# Substitutions in a nanobody designed against an HK97 gp10 family phage protein

A binder to this site on an archaeal HK97 gp10 family phage protein must accommodate three kinds of chemistry: an arginine-rich strand, glycine-rich helical surfaces with few side chains to grip, and a region where charged residues lie near methionine and proline. All structures and binding effects described here were computed rather than measured.

Target sequence: MYNWEDRVFRYGRGKIMISAETFRDAYRIIKESARNGNYIYYSEVMDKLKRLGHRKINRGTIGGIVGEVSIMVANSTNPSVYPSAIVVKKNSIEPGKGFWGLDRGTNPPSMVPPDKRREALSEYQETVFSRVDEW

Starting nanobody: QVQLVESGGGLVQAGGSLRLSCAASGFSISEYSMHWYRQAPGKEREWVAAISRSGSTTHYADSVKGRFTISRDNAKNTVYLQMNSLKPEDTAVYYCNVAGWSGGGNYFDYWGQGTQVTVSA

Predicted complex (target, then binder):
Amino acid sequence: MYNWEDRVFRYGRGKIMISAETFRDAYRIIKESARNGNYIYYSEVMDKLKRLGHRKINRGTIGGIVGEVSIMVANSTNPSVYPSAIVVKKNSIEPGKGFWGLDRGTNPPSMVPPDKRREALSEYQETVFSRVDEW
Amino acid sequence: QVQLVESGGGLVQAGGSLRLSCAASGFSISEYSMHWYRQAPGKEREWVAAISRSGSTTHYADSVKGRFTISRDNAKNTVYLQMNSLKPEDTAVYYCNVAGWSGGGNYFDYWGQGTQVTVSA
Repeated sequence: MYNWEDRVFRYGRGKIMISAETFRDAYRIIKESARNGNYIYYSEVMDKLKRLGHRKINRGTIGGIVGEVSIMVANSTNPSVYPSAIVVKKNSIEPGKGFWGLDRGTNPPSMVPPDKRREALSEYQETVFSRVDEW
Repeated sequence: QVQLVESGGGLVQAGGSLRLSCAASGFSISEYSMHWYRQAPGKEREWVAAISRSGSTTHYADSVKGRFTISRDNAKNTVYLQMNSLKPEDTAVYYCNVAGWSGGGNYFDYWGQGTQVTVSA
């Protein structure tokens, strides 16, 4: 049970409001994928959010949306779980570079040395799946 | 305006020491992990060290481990890199870096302009 809040994102010269419901629904989408043992593409998360009627869902906002899901979950789990670890680029099992800027929780991705990131990613992803009933 | 300004570089003989500073403005470093990188001429930029928000956890590249120490003073909004036992292969421009999220969604990745460190044989 998470207390999602509206957030203002900066993209280009303007600001974009992303609703609390968007983050909640992104969380649910990622969690359902994790329960099924599946990675999920950014494009699939975007498509599902659009079908639910959410606006301002695009390549410029999706990284921040899934990043906020991870911040909320990581702050509420110990050891921290980072659900956006399983949100991956098409044709890979790797998240976008923004994953490595996550700077909250007990073992934040931002502290992983670049040459250890591939190894660490596997562990972050495994905790998303193996601990899905905890987050 | 977010700024990172490195200082303390210079010319030093092998075996010597330097202390680099990175003064931040426009944001509080207390909210972020902070990093040092370096770039030698003709090479790709390489990561050197990281320090957690509180300063309780640090990590180092193998090439500098045991010789370099990253530290922070959140009250002064400043990050340091103490470099001891310097070698000619440490010659590079040293950059301070912060990456993270601002305002609930923007990924940002700020770099200073760098400070030159030259280690002579």

Residues were numbered sequentially along each chain, not by an antibody scheme. In the starting model, the binder's CDR1 faced target Asp103, Arg104 and Ser110, while CDR2 and framework Trp47 covered target Met111, Pro113 and Pro114. CDR3 reached the glycine-rich helices and the strand bearing target Arg10. Each mutant was compared with the parent, the best design at that point. All substitutions were in the binder.

## I51V and S52P

Judged against the parent, I51V with S52P conferred greatly diminished predicted binding. In CDR2, position 51 still only grazed target Met111, and Pro52 packed against it as serine had. However, binder Thr57 lost target Met111 and binder His59 lost target Pro113. Proline may have distorted the loop, although neither substitution was tested alone.

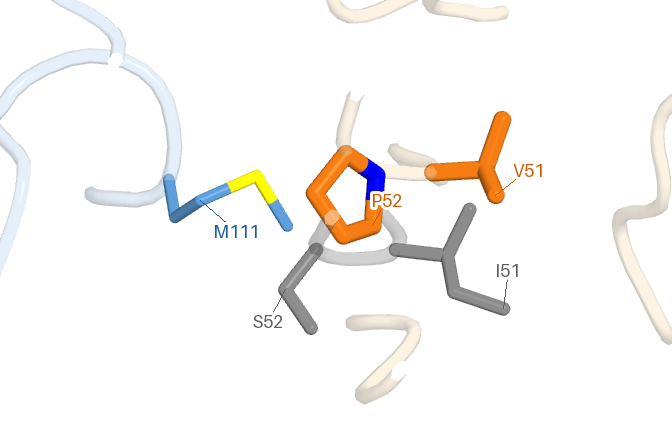
I51V and S52P beside target Met111, with old side chains in gray, new ones in orange and target residues in blue. Here and below, any dashes link polar atoms that lie close in one sampled model; the text follows the consensus of the predictions, so the two can differ.

## Y32V

Y32V left predicted affinity essentially unchanged, and the parent was retained. Tyrosine and valine at this CDR1 position both made only marginal contact with target Asp103, suggesting that the aromatic ring contributed little.

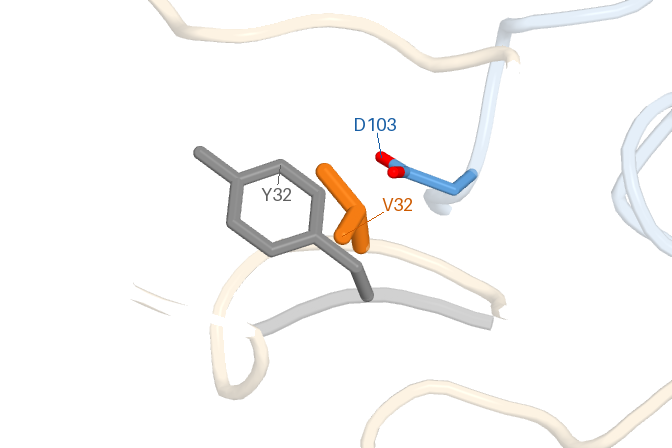
Y32V near target Asp103.

## G100A and G103S

With G100A and G103S in CDR3, binding was expected to improve, and this mutant became the parent. Ala100 lay loosely against target Gly101 and Asp103, and Ser103 brushed target Arg7 and Val8. Binder Gly104 gained a backbone-to-backbone hydrogen bond with target Arg10, although binder Trp101 and Asn106 shed some packing. Replacing flexible glycines may have settled the loop against the strand, but the individual contributions were unresolved.

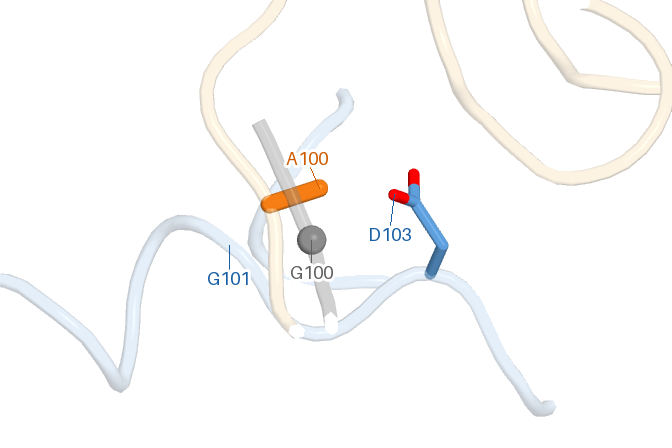
G100A near target Gly101 and Asp103.

## E31M and T58K

Once E31M and T58K were introduced, the nanobody became a much weaker binder in the model. Met31 in CDR1 kept the backbone hydrogen bond to target Arg104 but could not reproduce the glutamate's salt bridge. Position 58 in CDR2 stayed peripheral to target Met111, and binder Gly104 lost its bond to target Arg10. The missing charge pair was a plausible, though unproven, cause.

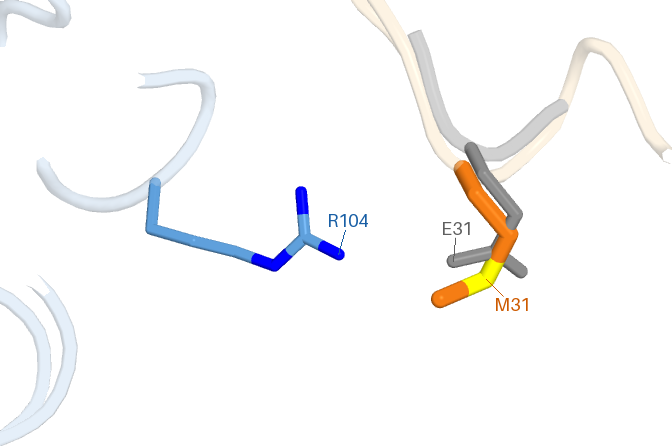
E31M beside target Arg104.

## G104E

The G104E mutant looked like an improvement in predicted binding and was carried forward. Glu104 in CDR3 preserved the backbone hydrogen bond with target Arg10 and added packing against that residue, while binder Asn106 lost its hold on it. Framework Tyr37 also gained contact with target Pro114. Although an acid suited this basic strand, no salt bridge was yet apparent, so packing may have mattered more than charge.

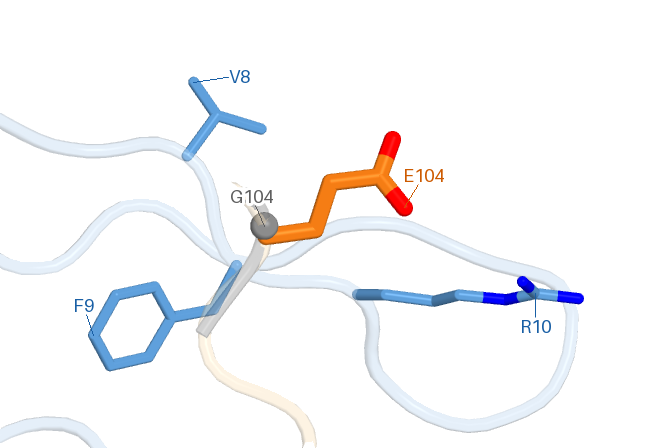
G104E beside target Val8, Phe9 and Arg10.

## A99P

Relative to this parent, A99P sharply diminished predicted binding. Both residues, at the base of CDR3, scarcely contacted target Trp100 and Gly101. The damage appeared indirect: binder Ser33 lost a hydrogen bond to target Asp103, and binder Tyr37 left target Pro114. Despite new packing elsewhere, the constrained proline backbone may have shifted the neighbouring loops unfavorably.

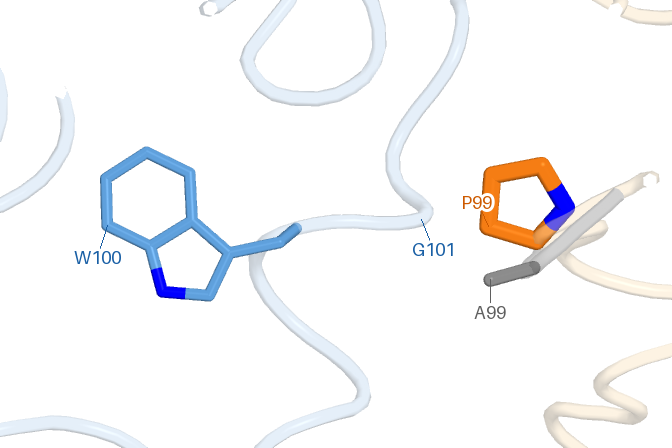
A99P near target Trp100 and Gly101.

## S102D and N106Q

S102D and N106Q together raised predicted affinity, and both entered the parent. In CDR3, Ser102 had made no persistent contact, whereas Asp102 formed a salt bridge with target Arg10. The longer Gln106 packed against the same arginine and hydrogen-bonded to its backbone, restoring contacts that asparagine had lost. Binder Glu104 also reached target Phe9. Either substitution, or both, could have supplied the gain.

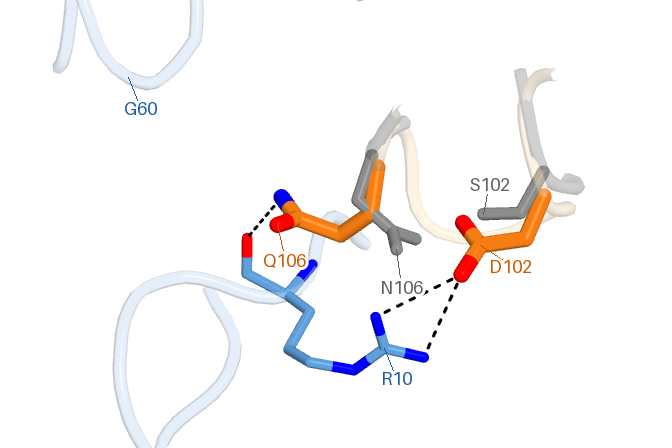
S102D and N106Q with target Arg10 and Gly60.

## Y32E and D102P

With Y32E and D102P, binding was expected to be severely compromised. Glu32 placed a negative charge near target Asp103, and Pro102 abolished a salt bridge to target Arg10. Binder Ser33 also lost a hydrogen bond to target Asp103. Since valine had been tolerated at position 32, charge repulsion or the CDR3 proline seemed likelier causes than removal of the ring.

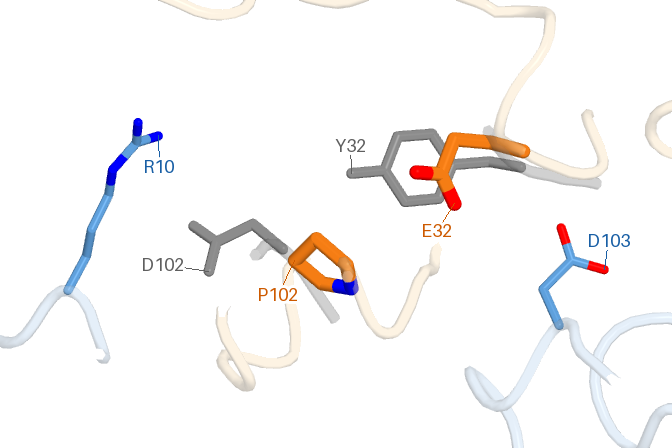
Y32E and D102P with target Asp103 and Arg10.

## S33G

On introduction of S33G, the modelled nanobody bound far more weakly. Ser33 in CDR1 had hydrogen-bonded to target Asp103 and Ser110 and packed against Met111. Glycine retained only slight contact with the aspartate, losing even the backbone hydrogen bond. This single substitution suggested that the small hydroxyl side chain anchored CDR1.

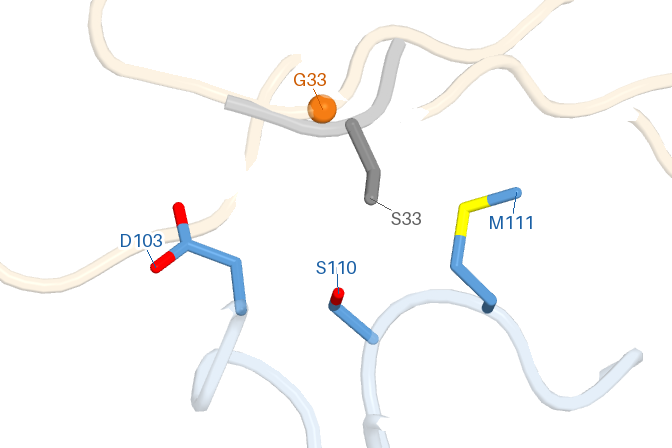
S33G with target Asp103, Ser110 and Met111.

## S103E and Y107S

The S103E/Y107S mutant looked like a large step backward in predicted binding. In the parent's CDR3, Ser103 made a backbone hydrogen bond to target Arg7, and Tyr107 lay against target Lys97 and Gly98. The mutant could not be placed reliably on the target, so neither the added charge nor the lost ring could be singled out.

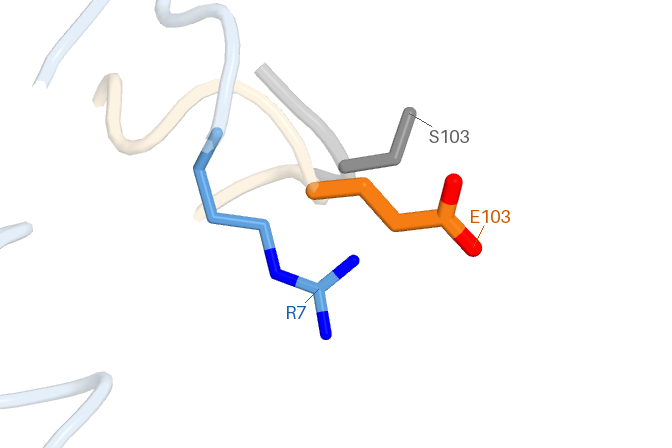
S103E near target Arg7.

## A100G and E104S

Compared with the parent, A100G with E104S conferred no appreciable change in predicted binding and was not adopted. Position 100 remained marginal. Glu104 had by now formed salt bridges with target Arg10 and Lys15; serine lost both, and binder Asp102 lost its own. Ser104 nevertheless kept the backbone bond and packing with target Arg10, suggesting that these mattered more than the charge pairs.

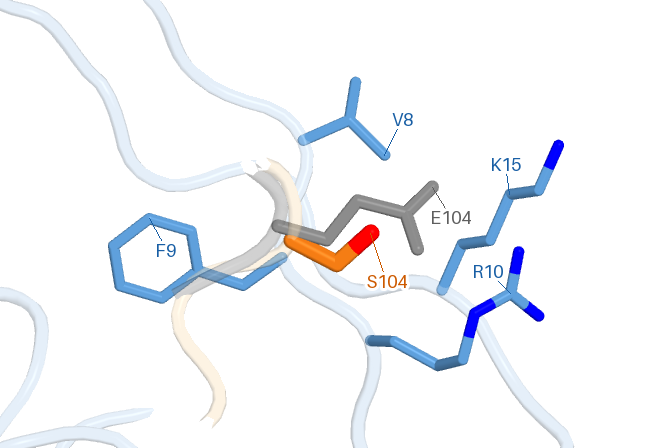
E104S with target Val8, Phe9, Arg10 and Lys15.

## A50W and E104Y

A50W and E104Y lowered predicted affinity drastically. Ala50 in CDR2 had packed against target Met111, and Glu104 against target Phe9 and Arg10. No dependable binding mode emerged for the mutant. Either aromatic ring might have crowded its site, but there were no reliable contacts to test this explanation.

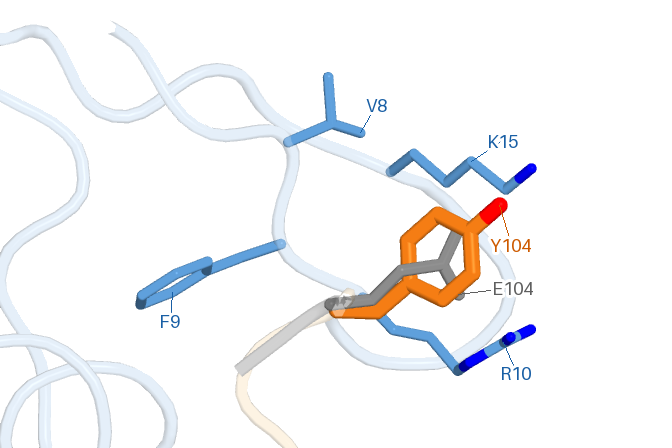
E104Y with target Val8, Phe9, Arg10 and Lys15.

## S103T and E104P

With S103T and E104P, binding was expected to suffer greatly. Thr103 lost the backbone hydrogen bond to target Arg7. Pro104 packed against target Arg7 and Val8, abandoning the backbone bond to Arg10 and both salt bridges. Proline lacks an amide hydrogen and may have disrupted pairing with the strand, although threonine could have contributed.

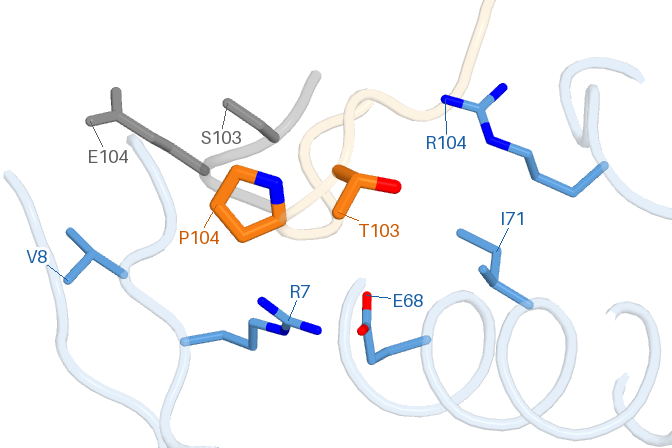
S103T and E104P, with the old binder overlaid on the new pose, near target Arg7, Val8, Glu68, Ile71 and Arg104.

## S33H and Y107H

Once S33H and Y107H were introduced, predicted binding became far weaker. The mutant's position on the target was too uncertain to assign contacts. Histidine may have been too large for the polar niche between target Asp103 and Ser110, or a poor substitute for tyrosine against target Lys97 and Gly98.

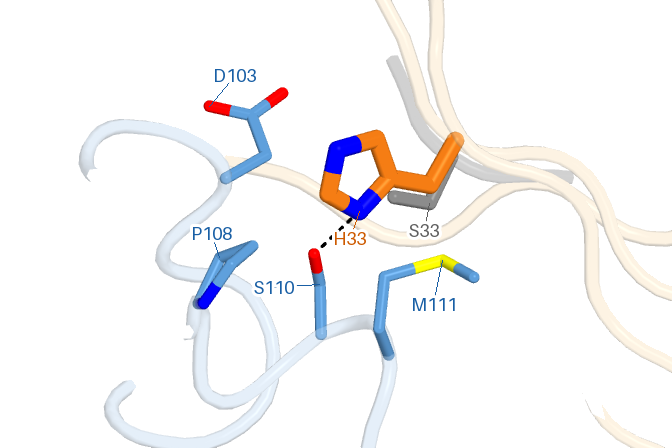
S33H with target Asp103, Pro108, Ser110 and Met111.

## D102E

The D102E mutant looked like a step backward in predicted affinity. Its salt bridge to target Arg10 persisted, but binder Ser33 lost packing with target Met111, and binder Trp101 with target Gly101. The extra methylene may have preserved the charge pair at the expense of the surrounding fit.

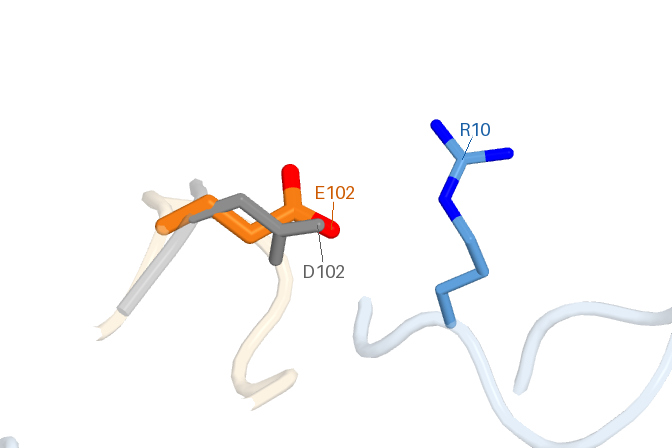
D102E beside target Arg10.

## T57V

Against the parent, T57V conferred about the same predicted binding and was not kept. The similarly shaped valine packed against target Met111 as threonine had, implying that this CDR2 position did not need its hydroxyl.

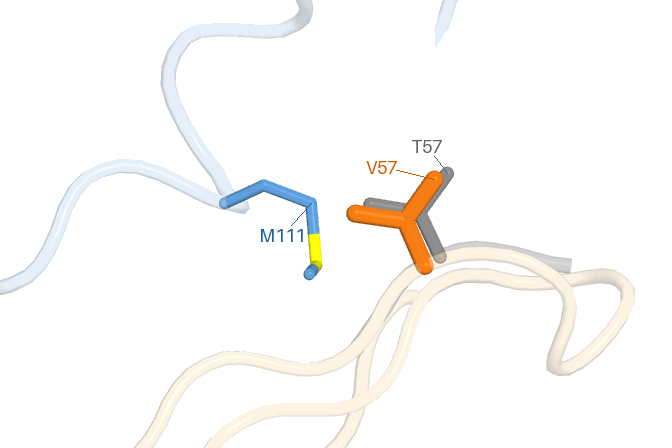
T57V beside target Met111.

## T57A and Y107M

T57A with Y107M lowered predicted affinity substantially. Ala57 scarcely reached target Met111, and Met107 kept contact with target Gly98 but not Lys97. Binder His59 also lost target Pro113. Reduced packing at either site could have accounted for the decline.

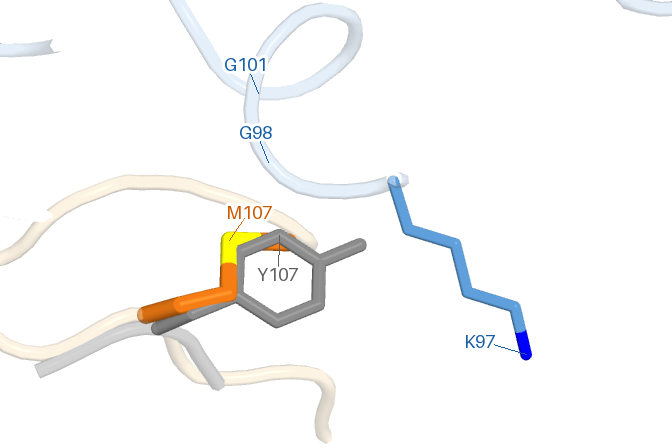
Y107M with target Lys97, Gly98 and Gly101.

## Final design and requirements of the site

The best design combined G100A, S102D, G103S, G104E and N106Q, all in CDR3. It had a confidently modelled interface and was predicted to bind far better than the starting nanobody.

Final sequence: QVQLVESGGGLVQAGGSLRLSCAASGFSISEYSMHWYRQAPGKEREWVAAISRSGSTTHYADSVKGRFTISRDNAKNTVYLQMNSLKPEDTAVYYCNVAAWDSEGQYFDYWGQGTQVTVSA

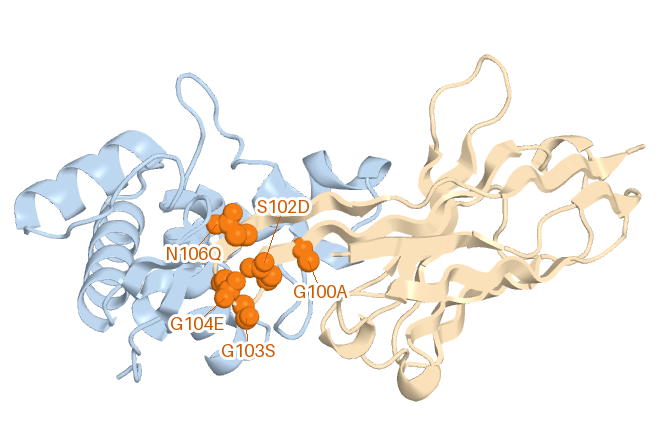
The final complex, with the target in pale blue, the binder in pale orange and side chains differing from the start as orange spheres.

At the target's basic strand, the predictions favored backbone hydrogen bonds from binder positions 103, 104 and 106 to target Arg7 and Arg10. Glutamate suited position 104, although serine was tolerated alongside A100G, and aspartate was preferred to glutamate at 102. Binder Trp101, never varied, and Tyr107 covered the glycine-rich helices with aromatic rings.

Elsewhere, the predictions favored serine at binder position 33, between target Asp103 and Ser110, and were consistent with an acid at 31 opposite target Arg104. Around target Met111, they supported compact side chains at binder positions 50 and 52, and threonine or valine at 57. Binder Tyr37, Trp47 and His59 covered the adjacent target prolines.

The changes to avoid were glycine at binder position 33 and proline at 99. On the less certain evidence of paired substitutions, the predictions also disfavored other loop prolines, bulky residues at 33, 50 or 104, an acid at 32, and replacement of Tyr107.